# Reading a minibinder interface with Segregation and condensation protein B

The target is Segregation and condensation protein B from Acetobacteraceae.

Target sequence: MNETQQPGLPPEDEIAAMIDVREFSLRLVEALIFARADPLSTRAIAEILGAQGGIPHDTADRDAYVTATLSALAARYAGRGVVLVEVAGGWQFRTAPDLAPRLTRVMPRPRRLARSTMETLAIIAYHQPCTRAEIEEIRGVSLSQQVLDTLLEAELIMPLGRKEVPGRPILWGTSSGFLRHFGLKDLGDLPRREELLVDVPDTAMPPDAPDEVPDPPAS

Starting binder sequence: MRLTYITVDELYDLLDSDDLQADRRSRLFVFILYLFIAEVKKAAAQIDGLQLAFTVDDDDNVTFYLLDEDGNVHLRIRISDPNIAEAMRRYQRR

Predicted complex (target, then binder):
């Protein structure tokens, strides 16, 4: 099974049978999404399609037509090496998930983020909105300006406003680029911190404790 | 399943693997482990003698533990990822 299936969309066969999506509409949306580096929202697609004559003037439900066009386009890419997906609130072509690891072995990789930069991003993702001082408190060390600059240049974080305390420091949060980088639909796709850091039951020990007398509670 | 000790620096080296960065799901778990490492560093700055350890089971579950000298668990995280599990198994074979 490839990642081209779009579970949030109506079945492609049903929509295609009910709404006659014109080939021009499909070609225009395909080219538009391909030409953009960023995911393109359904609203933006609808506006451009309407402005460029890609929605028949006698269309009763323009939103349904745009949805049908996207569903039909996604169906055309099912099982291909490139698939149409909804990511970060928009539509984007991506390498099929089953092929991406193979291409990684033969293609240049984007520069990796440094360890301190990754730690900072993780703190922002799970503690946002947060100030620089709050990030530093969690990390236990000062935060270099270069780390923030790197995350901003990578479009992984953005300012969310200012905290109403003396100094009015910037509140940081993750951007839509963060969602694209990890292939997340929204922040709800992040595992909740509480689900990962399970509290140890009273008197519990690691399952394979060193060879000693049996541990009373975990044995 | 064997409890294996590892340093923070050694864990960083394992997480820097290109194979983990290529896979979208593995990248997310690597990212989450950086959050865990930040928590480990904070705890270690406040409490002497803490050690990082892990186990890997046959279902590709990796559990990391931050342990004190008495074996009490201060922090624990469990993840499920085939690529990270294999990297940790390779570490155990060293």
């Amino acid at each position: 099974m490839n990642e081209t299936q779009q579970p949030g969309l109506p079945p492609e066969d049903e929509i295609a049978a009910m709404i006659d999506v014109r080939e021009f509409s499909l070609r225009l949306v395909e080219a538009l999404i391909f030409a953009r580096a960023d995911p393109l929202s359904t609203r933006a697609i609808a506006e451009i399609l309407g402005a460029q004559g890609g929605i028949p003037h006698d269309t009763a439900d323009r939103d349904a037509y745009v949805t049908a066009t996207l569903s039909a386009l996604a169906a055309r890419y099912a099982g291909r090496g490139v698939v149409l997906v909804e990511v970060a609130g928009g539509w984007q072509f991506r390498t099929a998930p089953d092929l991406a690891p193979r291409l990684t072995r033969v293609m240049p990789r984007p520069r990796r983020l440094a360890r301190s930069t990754m730690e900072t991003l993780a703190i922002i993702a799970y503690h946002q909105p947060c100030t620089r001082a709050e990030i530093e408190e969690i990390r236990g060390v000062s935060l270099s300006q270069q780390v923030l600059d790197t995350l901003l240049e990578a479009e992984l974080i953005m300012p969310l406003g200012r905290k109403e305390v003396p100094g009015r420091p910037i509140l940081w949060g993750t951007s839509s680029g963060f969602l694209r980088h990890f292939g997340l639909k929204d922040l709800g796709d992040l595992p909740r911190r509480e689900e990962l850091l399970v509290d140890v039951p009273d008197t519990a020990m690691p399952p394979d404790a060193p060879d000693e007398v049996p541990d009373p509670p975990a044995s | 399943m064997r409890l294996t000790y590892i340093t923070v620096d050694e864990l960083y080296d394992l997480l820097d693997s290109d194979d983990l960065q290529a896979d979208r799901r593995s990248r997310l778990f690597v990212f989450i482990l950086y959050l865990f490492i930040a928590e480990v560093k904070k705890a270690a700055a406040q409490i002497d003698g803490l050690q990082l350890a892990f186990t890997v089971d046959d279902d590709d579950n990796v559990t990391f533990y931050l342990l004190d000298e008495d074996g009490n668990v201060h922090l624990r995280i469990r993840i499920s990822d085939p690529n990270i599990a294999e990297a940790m198994r390779r570490y155990q074979r060293r």

Every structure here, and every gain, loss or tie, is a computed estimate rather than a measurement.

## The first two helices and their neighbors

Q: Binder Asp18 forms a salt bridge with target Arg112 and rests against Arg109, while binder Gln21 grazes both. Does Asp18Tyr with Gln21Trp gain or lose predicted affinity?

A: Neither; predicted affinity is conserved, and the start remains the parent sequence, the best so far. Tyr18 has no steady partner, but Trp21 meets target Arg112 and Met118, perhaps offsetting the lost bridge.

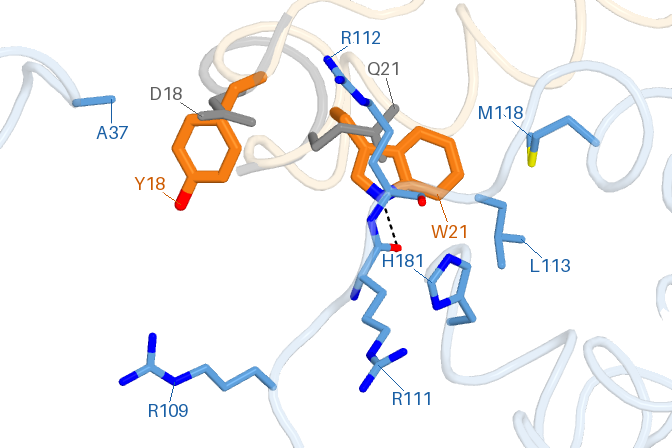
Asp18Tyr and Gln21Trp near target Arg109, Arg112 and Met118, with old side chains gray, new ones orange and target residues blue. Throughout, dashed lines are the polar contacts of just the one model drawn; some don't hold up in repeat predictions, and the text doesn't count them.

Q: Binder Met1 touches target Pro207 and Asp208. Binder Asp13 and Asp16 pair with target Arg115, and Asp16 makes a backbone hydrogen bond to target Arg112. What verdict describes the predicted effect of Met1Asn, Asp13Tyr and Asp16Trp?

A: Decline. The binder cannot be placed reliably. Replacing both acidic partners of Arg115 with bulky rings is a plausible cause.

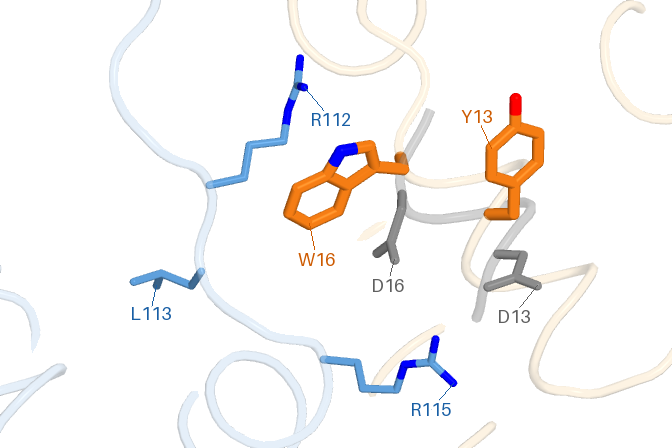
Asp16Trp and Asp13Tyr beside target Arg112, Leu113 and Arg115.

Q: In the binder's second helix, Ala22 touches target Thr104. Does Ala22Trp help, hurt or stay neutral?

A: Neutral, by prediction. The large ring only brushes target Ala100 and Thr104, so its bulk apparently adds little.

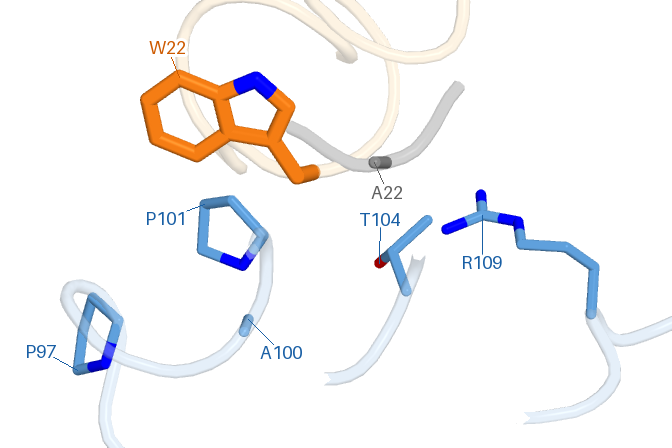
Ala22Trp near target Ala100, Pro101 and Thr104.

Q: Binder Asp16 engages target Arg112 and Arg115, binder Phe29 has no steady partner, and binder Ile77 lies against target Leu196 and Leu197. Would Asp16Glu, Phe29His and Ile77Gln compromise the hold?

A: Unlikely; the predicted hold tightens greatly, and this becomes the parent sequence. In a shifted pose, the longer Glu16 keeps its bonds and also lies along Arg115. His29 meets target Pro191, while Gln77 skims target Arg192 through Glu194. Glutamate's reach may help, but this step isolates no swap.

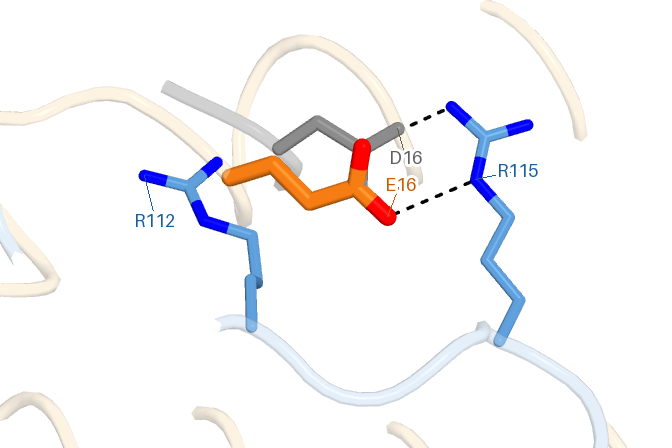
Asp16Glu with target Arg112 and Arg115.

Q: Binder Glu16 now engages both target Arg112 and Arg115. Does Glu16Asn gain or lose predicted affinity against the parent sequence?

A: It loses a great deal in the prediction. The pose shifts, and Asn16 keeps only the backbone bond to Arg112. Shorter and uncharged, it cannot form the Arg115 salt bridge, which likely explains the drop.

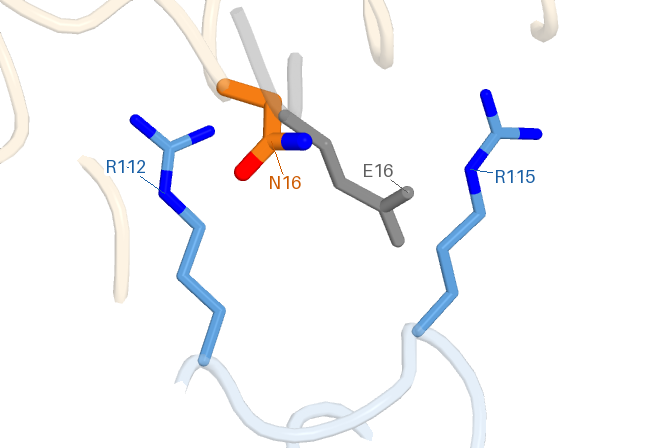
Glu16Asn with target Arg112 and Arg115.

Q: Binder Ala22 sits against target Pro101 and Thr104, and binder Ile79 has no steady contact. What is predicted for Ala22Met with Ile79Lys?

A: Decline. Met22 reaches target Pro110 instead, and Lys79 grazes target Leu196. The pose moves and binder Asp19 loses its bridge to target Arg105, a possible cost of either swap.

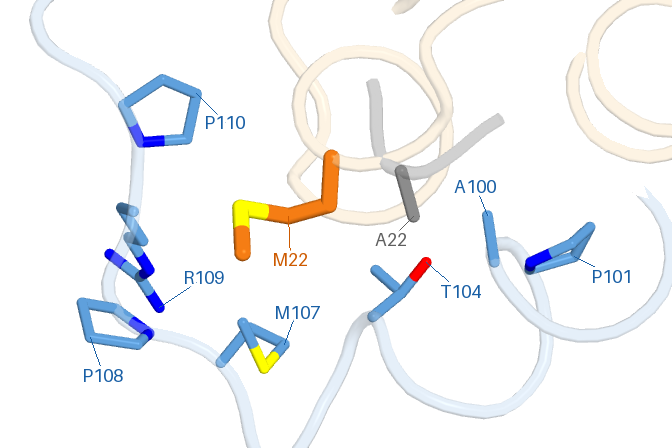
Ala22Met among target Pro101, Thr104 and Pro110.

## The strands and the target's tail

Q: On the binder's first strand, Gln51 touches target Pro216. How does Gln51Trp rate: helps, hurts or neutral?

A: Helps, in the prediction, and the swap joins the parent sequence. With the pose shifted, Trp51 covers target Pro216 and Pro217. Aromatic faces stack well against proline rings, a likely source of the gain.

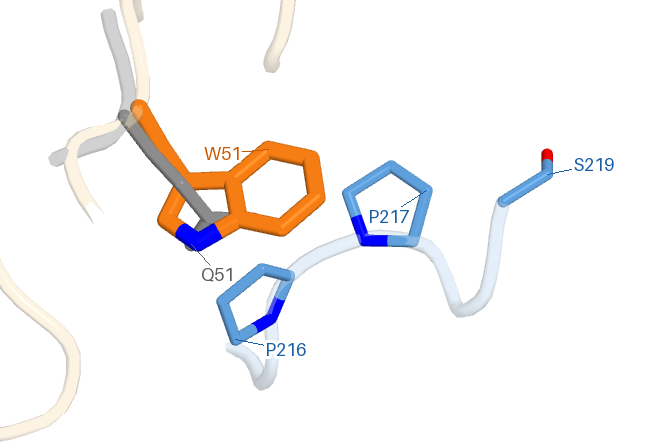
Gln51Trp beside target Pro216, Pro217 and Ser219.

Q: Binder Glu16 bridges to target Arg115, and binder Arg76 pairs with target Glu194 and touches Pro206. Would Glu16Thr with Arg76Leu compromise the hold?

A: Yes, the modelled hold weakens severely. Thr16 contacts only target Arg112, and Leu76 meets target Leu197 and Pro206. Both salt bridges vanish, and the asparagine result suggests that losing Glu16 could suffice.

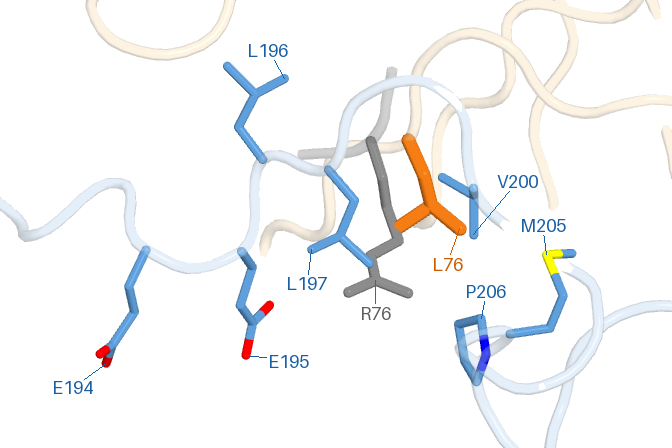
Arg76Leu near target Glu194, Leu197 and Pro206.

## The third helix and the charged patch beside it

Q: Early in the binder's third helix, Arg24 leans on target Phe182. Does Arg24Glu gain or lose predicted affinity?

A: Neither; computed affinity holds level, and the parent sequence stays. Glu24 pairs with target Arg94 and leaves Phe182, apparently an even trade.

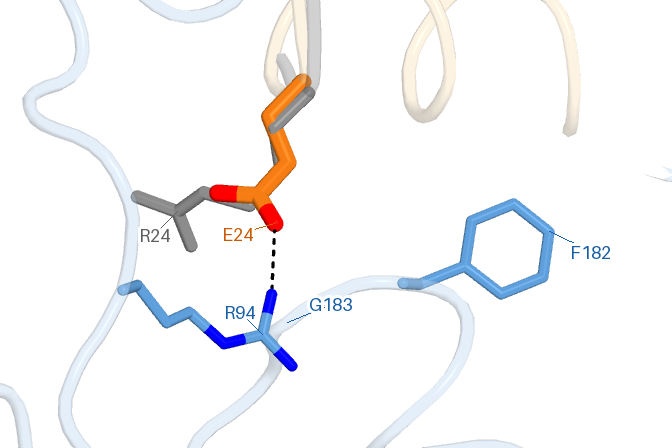
Arg24Glu with target Arg94, Phe182 and Gly183.

Q: Binder Ile32 nestles against target Tyr126, Pro191 and Arg193, and binder Glu39 just reaches that arginine. Which word sums up the prediction for Ile32Leu with Glu39Gln?

A: Improvement. Both swaps enter the parent sequence. Leu32 keeps the same neighbors, and Gln39 has no steady contact. Elsewhere, binder Glu16 and Asp19 gain bridges to target Arg112 and Arg105, respectively. Leucine suits helices and may seat this one better, though either swap could be responsible.

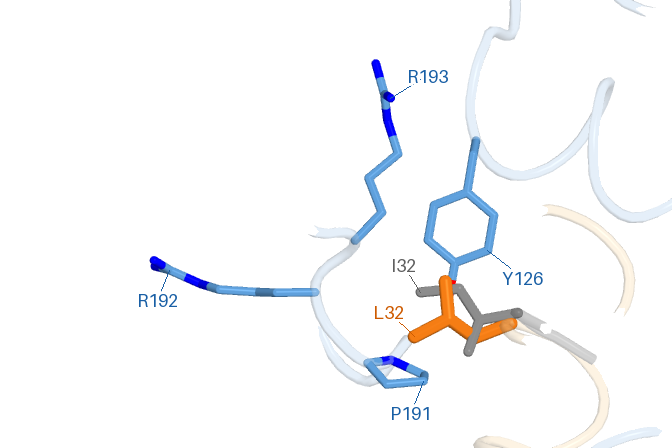
Ile32Leu against target Tyr126, Pro191 and Arg193.

Q: Binder Tyr12 lies on target Arg115 and hydrogen-bonds to Glu119. Binder His29 touches target Pro191, and binder Trp51 covers target Pro216 and Pro217. Are Tyr12Glu, His29Leu and Trp51Lys together helpful, harmful or neutral?

A: Harmful, by prediction. Glu12 bridges to Arg115 but sits near the like-charged Glu119. Leu29 keeps Pro191, while Lys51 releases its prolines. Repulsion and lost stacking may both contribute.

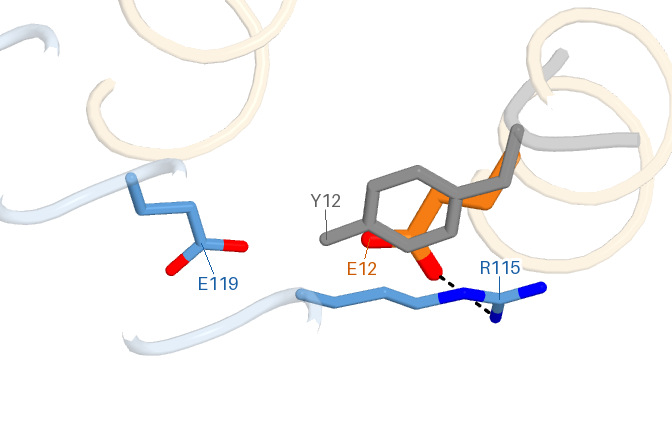
Tyr12Glu with target Arg115 and Glu119.

Q: Binder Tyr12 contacts target Arg115 and Glu119, binder Asp18 pairs with target Arg109, and binder Leu75 touches target Leu196. Would Tyr12Gln, Asp18Trp and Leu75Phe compromise the hold?

A: Yes, it is expected to loosen. Gln12 preserves tyrosine's partners, but Trp18 and Phe75 make no lasting contact. Those losses may explain this step, though glutamine could also share the blame.

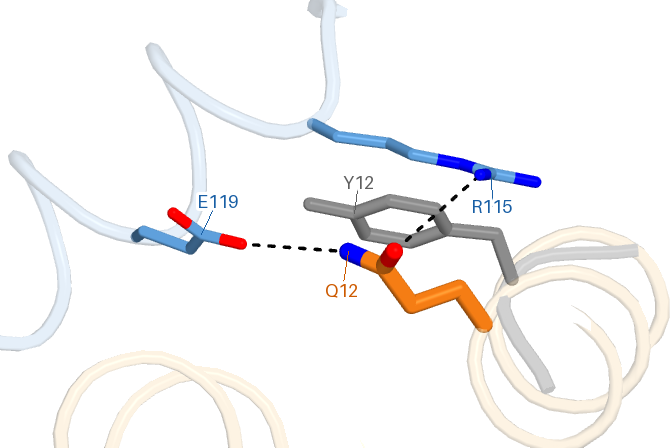
Tyr12Gln with target Arg115 and Glu119.

## The hydrophobic pocket and its surroundings

Q: Binder Phe31 sits in a target pocket of Met118, Leu121, Ala122, Ala125, Tyr126, Phe178, Phe182 and Leu190. Binder Tyr34 lies over target Arg115, Met118 and Glu119, and binder Gly71 grazes target Val213. Does the Phe31Lys, Tyr34Asp and Gly71Tyr variant gain or lose predicted affinity?

A: It loses predicted affinity heavily, and no dependable arrangement of the complex emerges. Burying a charge among nonpolar groups is costly, so the two aromatic replacements are the likeliest culprits.

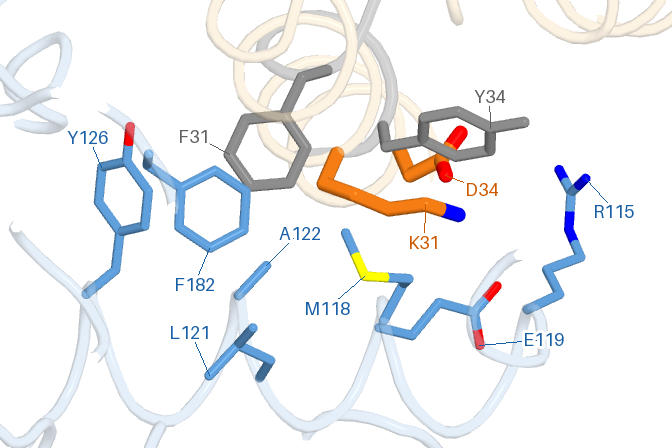
Phe31Lys and Tyr34Asp near target Met118, Glu119, Ala122 and Phe182.

Q: On the binder's first helix, Asp13 pairs with target Arg115. What is the predicted consequence of Asp13Trp?

A: None. The parent sequence stays. Trp13 hardly reaches Arg115, so this bridge seems dispensable, perhaps because binder Glu16 still supplies a countercharge.

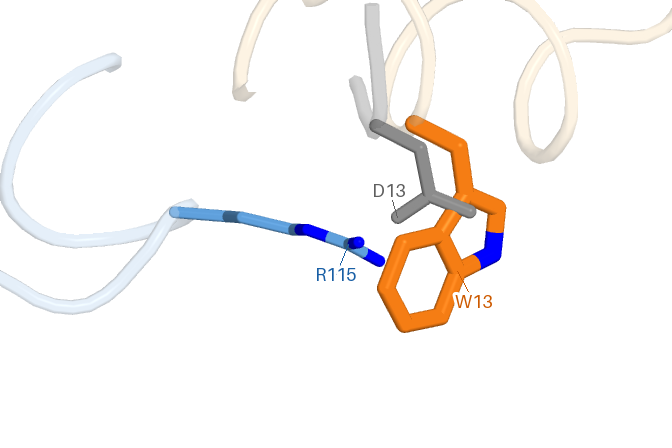
Asp13Trp beside target Arg115.

Q: Binder Phe31 fills the pocket, while binder Lys42 bonds to the backbone of target Glu137 and touches Arg139 and Gly140. Does Phe31Trp with Lys42Arg help, hurt or stay neutral?

A: It is predicted to hurt badly. Arg42 keeps lysine's contacts and adds some, but Trp31 loses target Ala125, Tyr126, Phe178 and Leu190. The larger ring probably cannot settle as deeply.

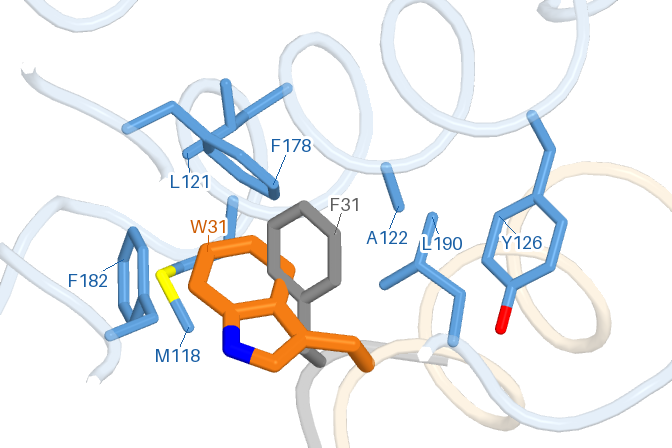
Phe31Trp among target Met118, Tyr126, Phe178, Phe182 and Leu190.

Q: Next to the pocket-filling Phe31, binder Leu32 touches target Tyr126, Pro191 and Arg193. Would Phe31Tyr with Leu32Ile compromise the hold?

A: Yes, the computed hold weakens sharply. Ile32 keeps those neighbors, but Tyr31 loses the same pocket contacts as tryptophan. Its hydroxyl probably suits the oily interior poorly, although reverting position 32 may add to the cost.

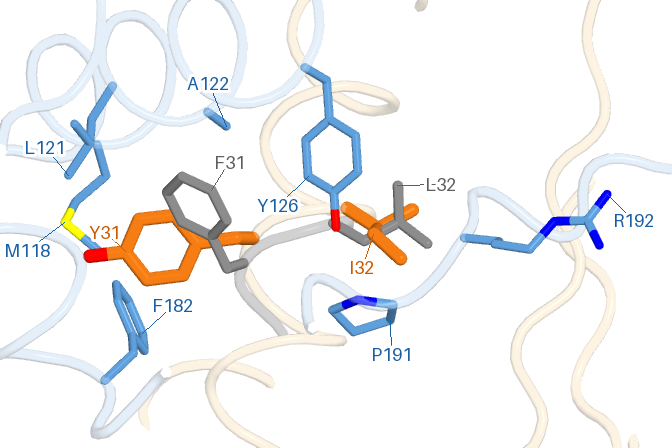
Phe31Tyr and Leu32Ile near target Met118, Tyr126, Phe182 and Pro191.

Q: Binder Tyr12 contacts target Arg115 and Glu119. Binder Leu28 rests on target Phe182, Leu184 and Pro191, and binder Tyr65 skims target Asp208 through Pro210. Do Tyr12Glu, Leu28Ile and Tyr65Arg raise or lower predicted affinity?

A: Predicted affinity falls. Ile28 retains its partners and Arg65 bridges to Asp208, but Glu12 again pairs with Arg115 close to Glu119. That repulsion may matter, as may the bridges lost at target Arg112 and Arg105.

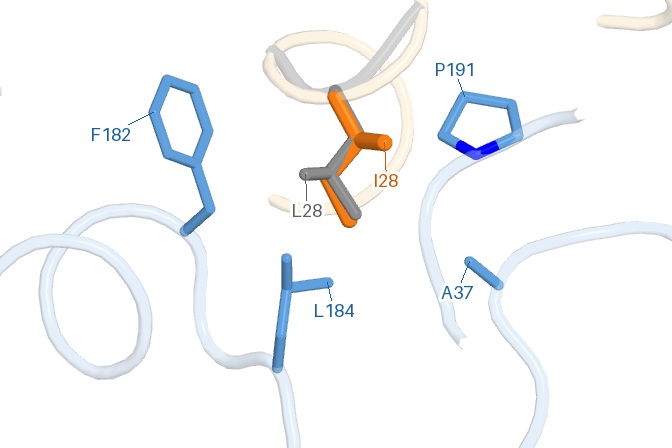
Leu28Ile near target Phe182, Leu184 and Pro191, with the old binder laid onto the new pose.

Q: Binder Lys42 reaches the target's Glu137 backbone, Arg139 and Gly140. What verdict gives the predicted effect of Lys42Thr?

A: None. The swap is not kept. Thr42 hydrogen-bonds to the backbone of target Ile138, Arg139 and Gly140, suggesting that a small polar group can stand in for the charge.

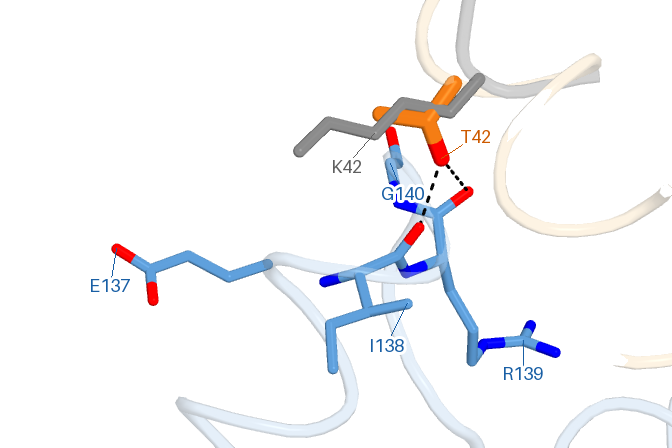
Lys42Thr beside target Glu137, Ile138, Arg139 and Gly140.

## The whole interface

The best design carries Asp16Glu, Phe29His, Ile32Leu, Glu39Gln, Gln51Trp and Ile77Gln, and is predicted to bind far better than the start.

Final binder sequence: MRLTYITVDELYDLLESDDLQADRRSRLHVFLLYLFIAQVKKAAAQIDGLWLAFTVDDDDNVTFYLLDEDGNVHLRQRISDPNIAEAMRRYQRR

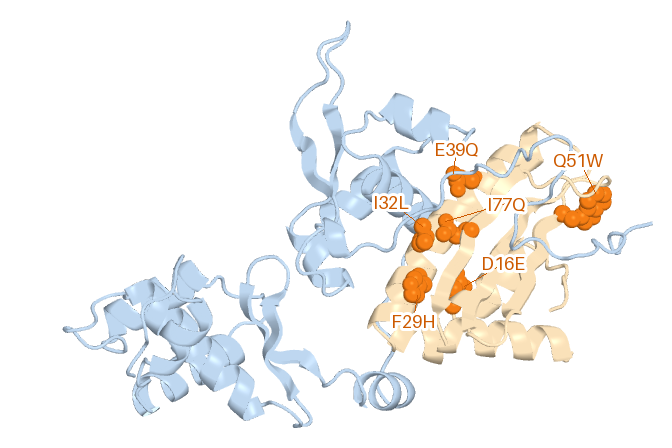
The final complex, with the target pale blue, the binder pale orange and side chains that differ from the start as orange spheres.

The predictions favor phenylalanine at binder position 31, seated in the target's hydrophobic pocket and flanked by binder Leu28, Leu32, Tyr34 and Leu35. Every variant with a larger, more polar or charged residue at 31 fares far worse, although each carries other swaps too.

They also favor glutamate at binder position 16, facing target Arg112 and Arg115, and tryptophan at binder position 51, against the target's tail prolines. Binder positions 13, 24 and 42 tolerate the single swaps tried, and extra bulk at 22 brings no benefit. The predictions argue against removing the charge at binder position 16 and, less firmly, against placing an acid at binder position 12, beside target Glu119.